The target was a bacterial transcription regulator containing a PadR N-terminal domain. Its site joined a leucine-rich helical surface, a short loop and strands bearing charged side chains.

Target sequence: MTQRHGFIGEFEQMVLLAVLQLGTAAYGPDISDELEQKANRRVSRGALYSSLDRLKHKGFLRWEIEGATSERGGHPKRRFEVTPAGLKALRAAHQALANLTAGLEEVLG

The starting binder was an antibody Fv: VH: EVQLVESGGGLVQPGGSLRLSCAASGFDLLDYYIHWVRQAPGKGLEWVAYILALINKTSYADSVKGRFTISADTSKNTAYLQMNSLRAEDTAVYYCARKGVSPKSGLDYWGQGTLVTVSS VL: DIQMTQSPSSLSASVGDRVTITCRASQSISNFLAWYQQKPGKAPKLLIYSASKLQSGVPSRFSGSRSGTDFTLTISSLQPEDFATYYCQQSKGKGNRLTFGQGTKVEIK

Co-folded model of the target and the binder:
């Protein structure tokens, strides 16, 4: 007997959070930088793009190609966005953690 | 039924302070950006600030940065705009509005607005 | 910040007229543009998002289009309830900062 869950792993949560923080600037290299700067998490390019692809397959991310002529660099880029399903999954994970940390504020800060 | 209701507007002297509230109902505030947009009498719309409470992401227009602070109380499903060091040019109707997390979304629901008058 | 230049500032039109309002962005904003209608004493109402997507409940006589950094709101056959002020708004700006055009007042001839 299984209940329906909005499960996402710890790293997947960090990736979704990084995409939300970056907003209109959520490109692969920027997501990598955000994870390192804000979460002290170094991630290989391969591991990051593998996670982004898994999150897209789960329906928690989507991307669009931005044309080369819209930017100086001349090459198309994928811009990532959190989907409504991804936001719900992320929020469920955050609520679960909040419930488990209730009353622990003195210990956790 | 999605609703946003502003309150807390009024008459205040220059240099004074005022706190606006944006009470949300029919949706969870955590799922959306909440924006404040103001409109001076007879003028156009001016964006003021936003909060995305889920990740405590905030931003401010240059005209209010350092004077205004946006916050949220998710247990009350309410956003706040603390306005300090008020100036005559801050006189406006202040609206709160919600926006989805997609950059392409619009401000799909607005409150009725609350008037702030800054006058000697 | 990204400036939105709206034209005309005002126009007079008759019921049944085709009305066109334009906004120009100071830099590329892709399709991160919305259009709003505001009647005196009322809050703005979302008409178009994503440059060309019609908001639910908005009549099909409203349409939006993009050509580069130029955006157009069209009302195909003006109705008495369409006399209002119209605003464009970009959402591509750094840090998800928004800016509005200065508005276009549509008045009855």
């Amino acid at each position: 007997m299984t209940q329906r869950h909005g499960f996402i792993g710890e790293f997947e949560q960090m990736v979704l959070l990084a995409v939300l923080q970056l907003g209109t600037a959520a490109y692969g290299p920027d997501i990598s930088d955000e994870l390192e700067q804000k979460a002290n998490r170094r991630v290989s390019r391969g591991a990051l793009y593998s996670s982004l692809d898994r999150l897209k397959h789960k329906g928690f991310l989507r991307w669009e190609i931005e044309g080369a002529t819209s930017e100086r660099g001349g090459h198309p880029k994928r811009r990532f966005e959190v989907t409504p399903a991804g936001l719900k999954a992320l929020r469920a994970a955050h609520q679960a953690l909040a419930n488990l940390t209730a009353g622990l504020e003195e210990v956790l800060g | 039924e999605v609703q946003l209701v502003e309150s807390g507007g009024g008459l205040v002297q220059p240099g004074g302070s005022l706190r606006l509230s944006c009470a949300a109902s029919g949706f969870d505030l955590l799922d959306y950006y909440i924006h404040w947009v103001r409109q001076a009498p007879g003028k156009g719309l001016e964006w003021v600030a936003y909060i995305l409470a889920l990740i405590n992401k905030t931003s401010y227009a240059d005209s209010v940065k350092g004077r205004f602070t946006i916050s949220a109380d998710t247990s009350k499903n309410t956003a706040y705009l603390q306005m300090n060091s008020l100036r005559a040019e801050d006189t406006a109707v202040y609206y709160c509005a919600r926006k989805g997390v997609s950059p392409k979304s619009g401000l799909d629901y607005w409150g009725q607005g609350t008037l702030v008058t800054v006058s000697s | 910040d990204i400036q939105m230049t709206q034209s005309p500032s005002s126009l007079s039109a008759s019921v049944g007229d085709r009305v066109t309002i334009t906004c120009r962005a100071s830099q590329s904003i892709s399709n991160f543009l919305a259009w709003y209608q505001q009647k005196p004493g009322k809050a703005p109402k979302l008409l178009i998002y994503s440059a060309s997507k019609l908001q639910s409940g908005v009549p099909s006589r409203f349409s939006g289009s993009r050509s580069g950094t130029d955006f157009t709101l069209t009302i195909s056959s003006l109705q008495p309830e369409d006399f209002a002020t119209y605003y464009c708004q970009q959402s591509k700006g750094k840090g998800n900062r928004l800016t509005f055009g200065q508005g276009t007042k549509v008045e009855i001839k």

All structures and effects on binding described here were computed, so they are plausible estimates and not measurements. Antibody residues carry H: for the heavy chain or L: for the light chain and are numbered sequentially along each, while residues without a prefix belong to the target.

In the starting model, CDR-H1 met the helices, where H:Asp28 and H:Asp31 formed salt bridges with Arg91. CDR-H2 lay against Leu20 and Gln21, and CDR-H3 reached from Leu20 and Leu87 to Glu64 and Glu81 on the strands. The light chain covered Thr24, Tyr27, Glu66 and Arg79. Each design was made from, and compared with, the best one so far, called the incumbent.

The first design carried L:S28Q, and its predicted effect was neutral. L:Ser28 in CDR-L1 had only grazed Ser70, and the longer glutamine only grazed Thr69. The position seemed too peripheral for this polar exchange to matter, and the starting antibody remained the incumbent.

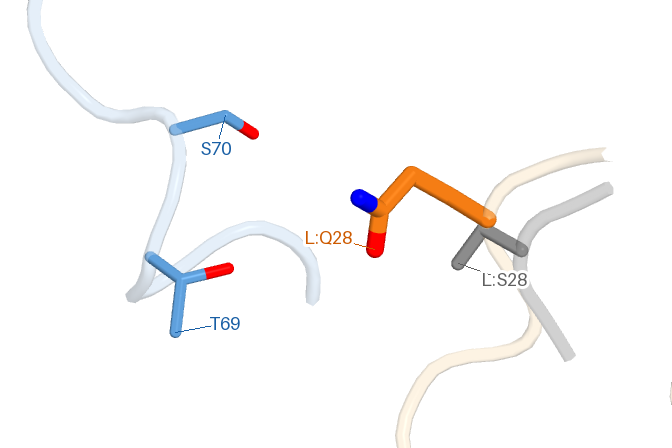
L:S28Q near Thr69 and Ser70, with the old side chain in gray, the new one in orange and target residues in blue. The close-ups each come from a single predicted structure, whose polar contacts are dashed; the discussion ignores those that don't recur across predictions.

H:D28Y + H:L54Y + H:I55T had a strongly negative predicted effect. In the incumbent, H:Asp28 had paired with Arg91, H:Leu54 had brushed Leu87 and Leu90, and H:Ile55 had rested on Leu20 and Gln21. The variant could not be placed reliably on the target, so there were no new contacts to interpret and no single substitution to blame.

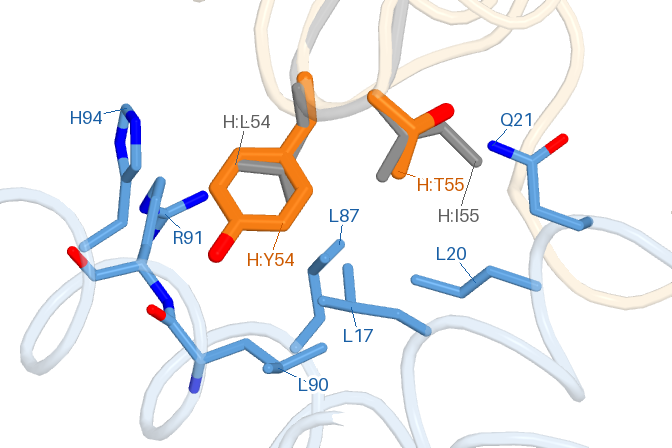
H:L54Y and H:I55T beside Leu20, Gln21, Leu87, Leu90, Arg91 and His94.

For H:K104F, in CDR-H3, the predicted effect was negative. The lysine had formed a salt bridge with Glu64, whereas phenylalanine lay against Glu64 and Arg79. A ring can cover a charged surface but cannot balance a carboxylate, and the added packing apparently did not repay the lost ion pair.

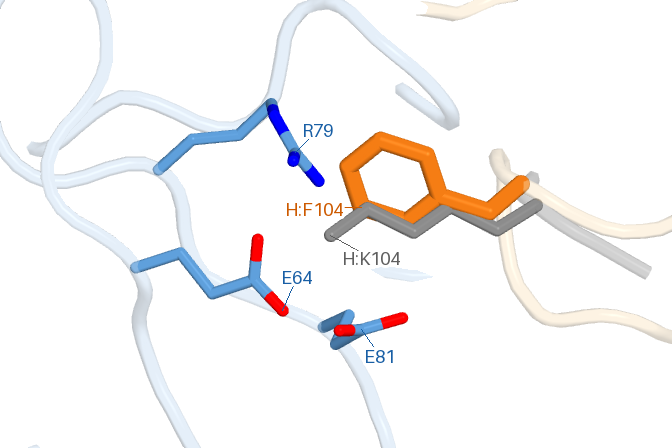
H:K104F with Glu64, Arg79 and Glu81.

The CDR-H2 substitution H:K57Q also came out negative in the prediction. H:Lys57 had hydrogen-bonded to the backbone of Leu20 and Gln21 while leaning on Gln21. Glutamine kept only the bond to Gln21, which suggested that lysine's reach and charged tip suited these backbone carbonyls better.

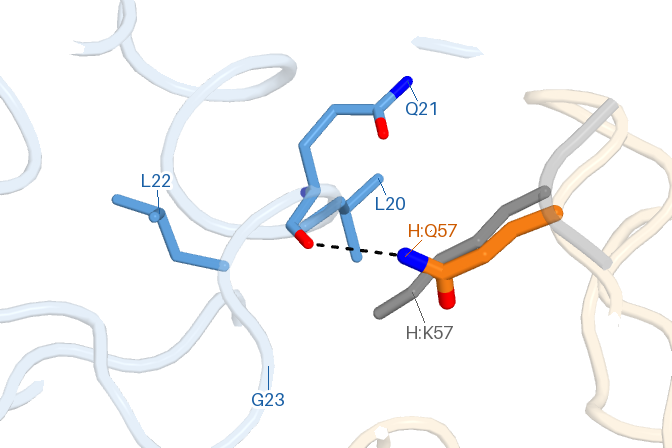
H:K57Q along the target stretch from Leu20 to Gly23.

With H:P103V, the prediction was essentially unchanged. The CDR-H3 proline had sat against Thr24 and Glu81. Valine touched Gly23 and Thr24 and hydrogen-bonded to Glu81 through its backbone. One compact side chain seemed able to stand in for another, but without a gain the proline stayed.

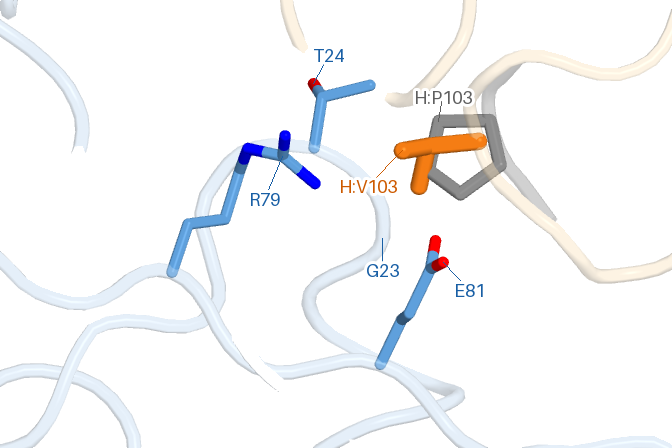
H:P103V among Gly23, Thr24, Arg79 and Glu81.

The combination H:L30G + H:V101L + L:F32Y had a neutral predicted effect. Glycine gave up most of the contact between H:Leu30 and Arg91, while H:Leu101 covered Leu20 and Leu87 as valine had. In CDR-L1, tyrosine kept the ring on Arg79 and added hydrogen bonds to Glu66 and Arg79. Gains and losses may have cancelled, or each may have mattered little, and none of the substitutions was kept.

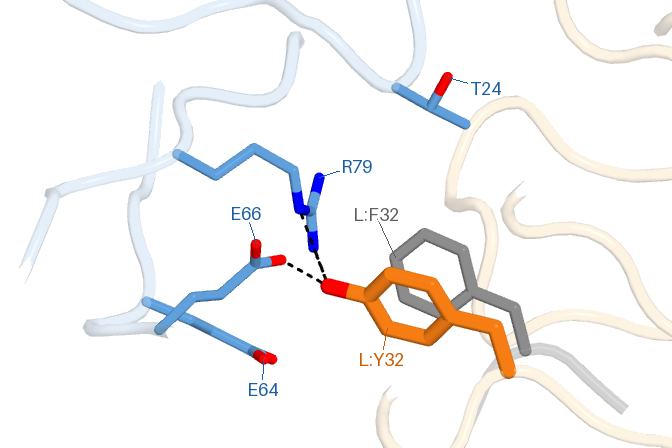
L:F32Y with Thr24, Glu64, Glu66 and Arg79.

Next came H:D28M + H:L54Y + H:S102D, whose predicted effect was negative. Methionine lost the salt bridge from H:Asp28 to Arg91, and H:Asp102 put a negative charge beside Glu81, where serine had made a hydrogen bond. Meanwhile H:Tyr54 spread over Leu87, Leu90, Arg91 and His94, hydrogen-bonding to His94 and the Leu90 backbone. The electrostatic costs plausibly outweighed this broader contact, although a combined result could not judge any substitution separately.

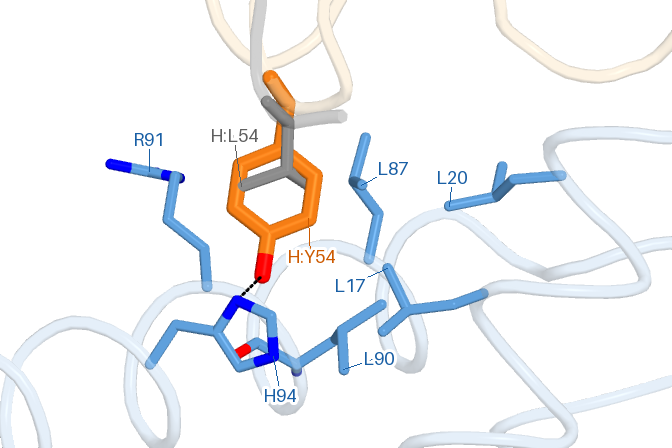
H:L54Y against the helical surface around Leu87, Leu90, Arg91 and His94.

H:Y33A, in CDR-H1, gave a negative predicted effect. The tyrosine had only skimmed Leu20, and alanine made no lasting contact. Elsewhere, H:Lys57 and H:Val101 both lost their hold on Leu20, despite new contacts at H:Asp31 and H:Leu54. The ring may therefore have braced neighboring loops, a role that direct contacts alone would not reveal.

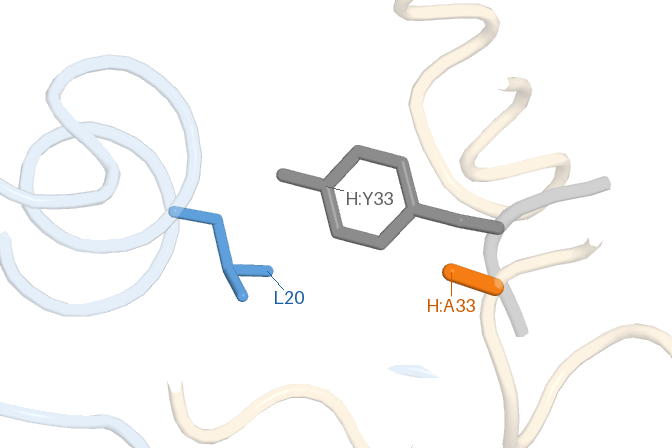
H:Y33A next to Leu20.

The predicted effect of H:D28N + H:I55T + L:F32S was negative. Asparagine still touched Arg91 but could not form the salt bridge. Threonine kept the contact that H:Ile55 had made with Leu20 but lost Gln21, and L:Ser32 fell short of Thr24 and Arg79. Each substitution gave something up, so the cost could not be assigned to any one of them.

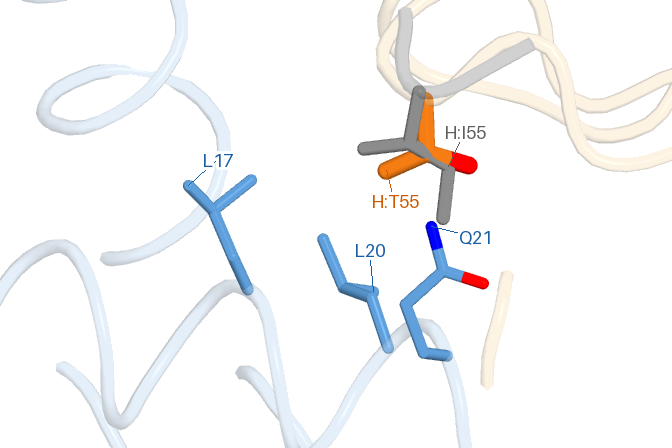
H:I55T with Leu17, Leu20 and Gln21.

On its own, L:F32G was neutral in the prediction. Removing the ring ended this position's contact with Thr24 and Arg79, while H:Pro103 gained contact with Arg79 and H:Lys104 with Glu64. The phenylalanine thus seemed dispensable, which hinted that the preceding design had suffered more from its heavy-chain substitutions. The incumbent did not change.

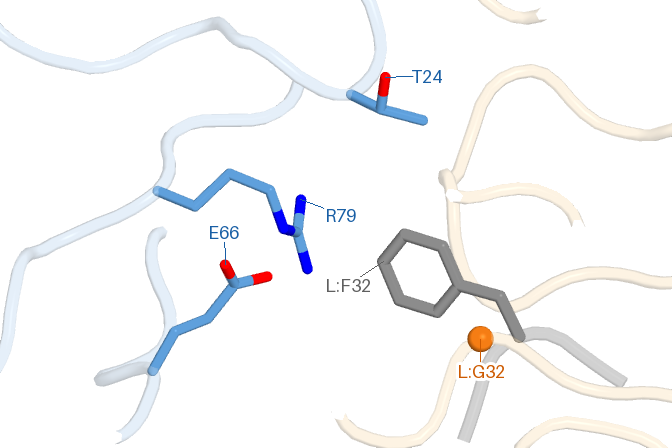
L:F32G facing Thr24, Glu66 and Arg79.

For H:P103R, the predicted effect was strongly negative. Proline had fitted against Thr24 and Glu81, but with arginine no trustworthy arrangement of the complex emerged. Because valine had been tolerated, the loss of proline's rigidity was an unlikely cause. Excess bulk or a positive charge near Arg79 was more plausible, though no contacts were available to confirm either.

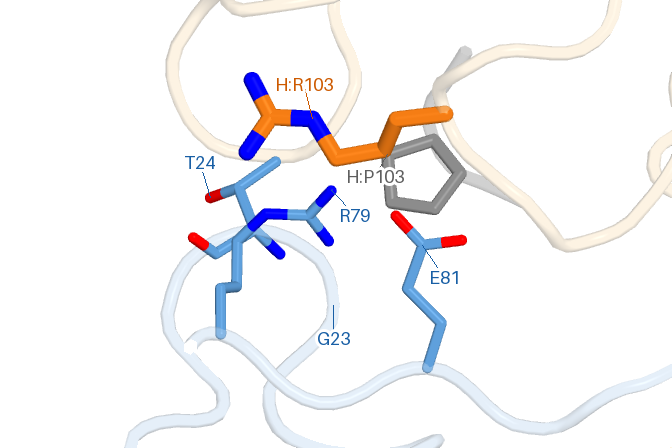
H:P103R amid Gly23, Thr24, Arg79 and Glu81.

L:N96D, in CDR-L3, had a positive predicted effect, and this design became the incumbent. Asparagine and aspartate both hydrogen-bonded to the backbone of Thr24, so the contacts did not explain the gain. One possibility was that a carboxylate accepted the bond from a backbone NH more strongly than a neutral amide did.

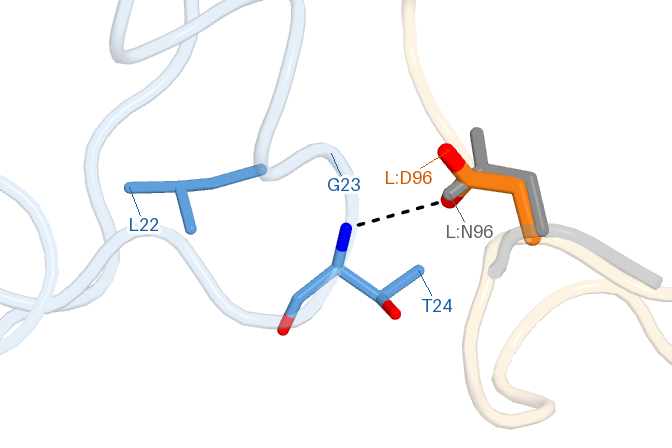
L:N96D beside Leu22, Gly23 and Thr24.

At the same position, L:D96P was predicted to have a negative effect. Proline has no side-chain acceptor, and it lost the bond to the Thr24 backbone without finding another stable contact. This supported a role for that bond, although proline could also have distorted the loop. L:Asp96 was retained.

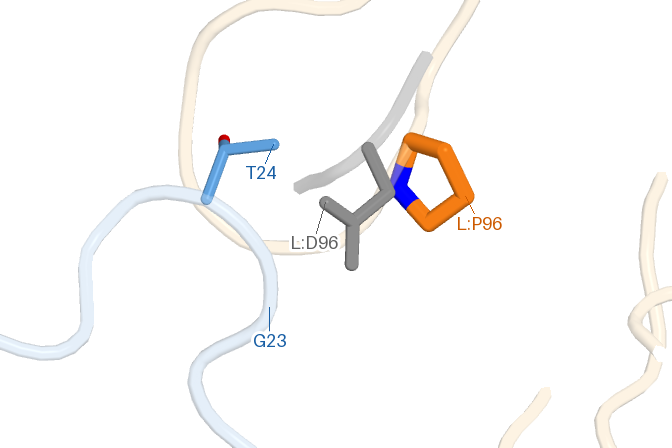
L:D96P beside Gly23 and Thr24.

H:D31N + H:L54F + L:G93D produced a positive predicted effect, and all three substitutions joined L:N96D in the incumbent. In the previous incumbent's model, H:Leu54 had rested on Arg91, whereas phenylalanine extended across Leu87, Leu90, Arg91 and His94. H:Asn31 replaced a salt bridge to Arg91 with a hydrogen bond, and L:Asp93 kept glycine's backbone bond to Thr24. An aromatic ring on a largely nonpolar patch was an attractive explanation, but this design alone could not establish it.

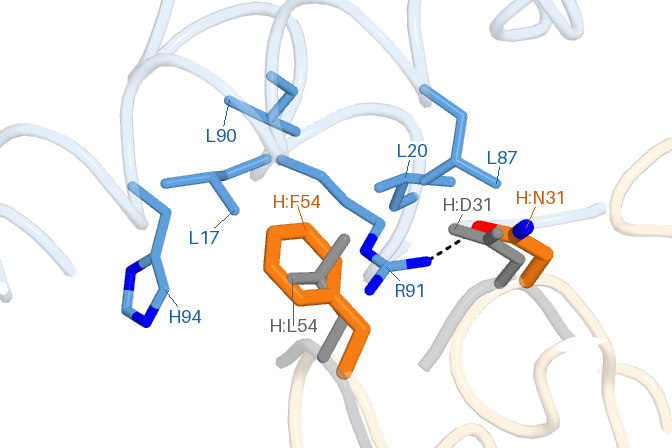
H:L54F and H:D31N with Leu20, Leu87, Leu90, Arg91 and His94.

The reversion H:N31D left the prediction about where it was. Aspartate restored the salt bridge to Arg91 in place of asparagine's hydrogen bond and lost the contact with Leu87. Either polar partner apparently served, so H:D31N was unlikely to have driven the earlier gain. The incumbent kept H:Asn31.

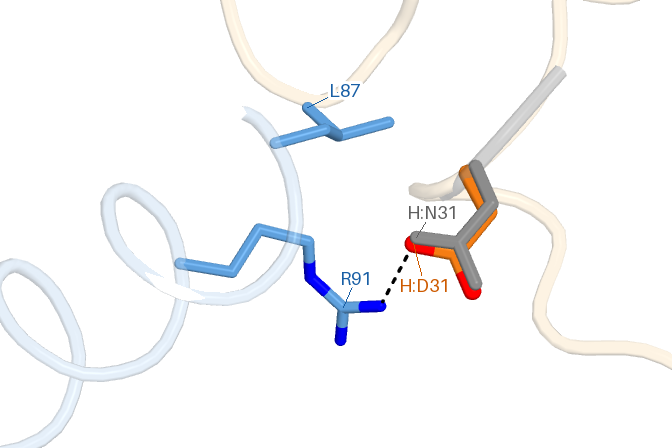
H:N31D near Leu87 and Arg91.

Another reversion, L:D93G, likewise had a neutral predicted effect. Both residues bonded to Thr24 through their own backbone, which needs no particular side chain, and L:Asp93 stayed. Together, the reversions pointed to H:L54F as the likely source of the triple substitution's benefit, although it was never tested alone.

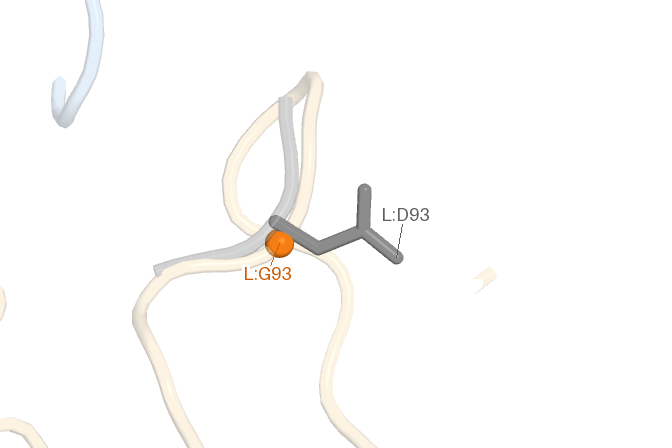
L:D93G, with no target residue near enough to be drawn.

With H:S102M in CDR-H3, the predicted effect was neutral. Serine's hydrogen bond to Glu81 gave way to methionine lying across Arg62, Glu81, Thr83 and Pro84, while H:Lys104 lost some contact with Glu64. Wider coverage of this mostly polar surface seemed only to offset what was lost, and serine remained.

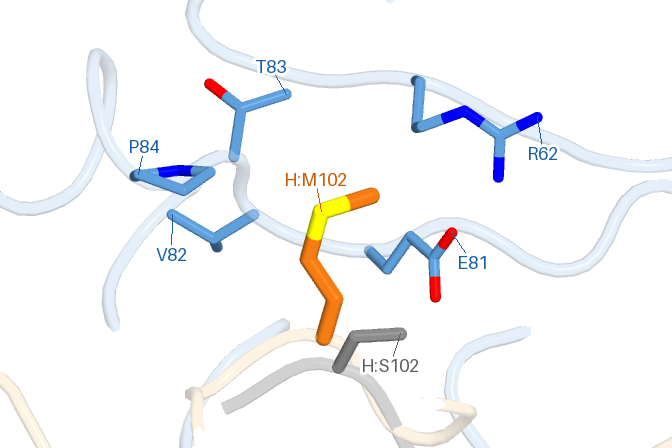
H:S102M with Arg62 and the stretch from Glu81 to Pro84.

L:F32E had a positive predicted effect and entered the incumbent. Where phenylalanine had simply leaned on Arg79, glutamate formed a salt bridge with it and a hydrogen bond with Thr24. These apparently outweighed the nearby like charge of Glu66 and the loss of the bonds from the L:Lys92 and L:Asp93 backbones to Thr24. Since glycine had been neutral here in an earlier background, the benefit probably came from the new polar interactions more than from removing the ring.

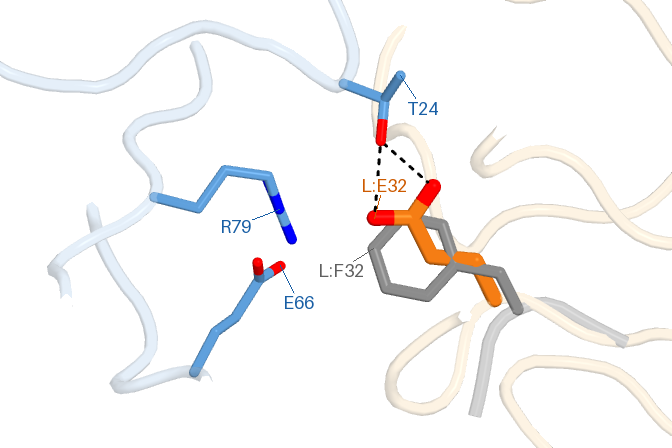
L:F32E facing Thr24, Glu66 and Arg79.

The best design overall was H:D31N + H:L54F + L:F32E + L:G93D + L:N96D. Relative to the starting antibody its predicted effect was strongly positive, and its interface was modelled with confidence.

Final sequence: VH: EVQLVESGGGLVQPGGSLRLSCAASGFDLLNYYIHWVRQAPGKGLEWVAYILAFINKTSYADSVKGRFTISADTSKNTAYLQMNSLRAEDTAVYYCARKGVSPKSGLDYWGQGTLVTVSS VL: DIQMTQSPSSLSASVGDRVTITCRASQSISNELAWYQQKPGKAPKLLIYSASKLQSGVPSRFSGSRSGTDFTLTISSLQPEDFATYYCQQSKDKGDRLTFGQGTKVEIK

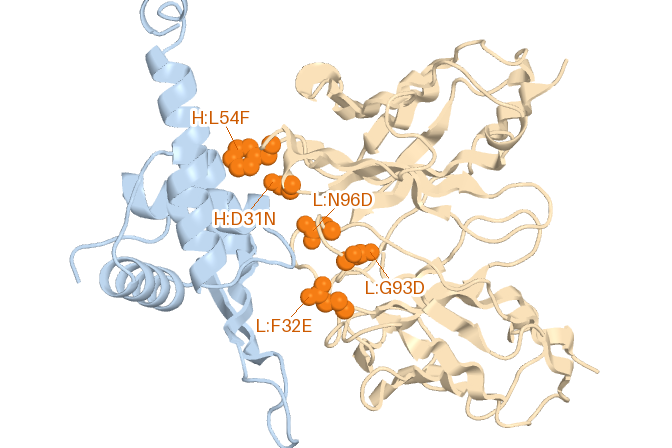
The whole final complex, with the target in pale blue, the binder in pale orange and side chains that differ from the start as orange spheres.

On the helices, the predictions favored nonpolar cover with a polar rim. Phenylalanine at H:54 spanned Leu20, Leu87, Leu90, Arg91 and His94, alongside H:Ile55 and H:Val101. Tyrosine there appeared only in unfavorable combinations, which left its own merit unresolved. H:Lys57 was preferred to glutamine against the backbone of Leu20 and Gln21, and H:Tyr33 to alanine, probably as a support. Near Arg91, H:31 accepted aspartate or asparagine, while every design that replaced H:Asp28 fared worse, though always with other substitutions present.

On the loop and strands, the predictions favored well-placed charges: lysine at H:104 for Glu64, glutamate at L:32 for Arg79 and Thr24, and aspartate at L:96 for the Thr24 backbone. L:Lys92 paired with Glu66 but was never varied, and H:103 suited a compact residue such as proline or valine. The predictions argued against arginine at H:103, proline at L:96, trading the H:Lys104 salt bridge for aromatic packing and, less certainly, placing an acid at H:102 beside Glu81.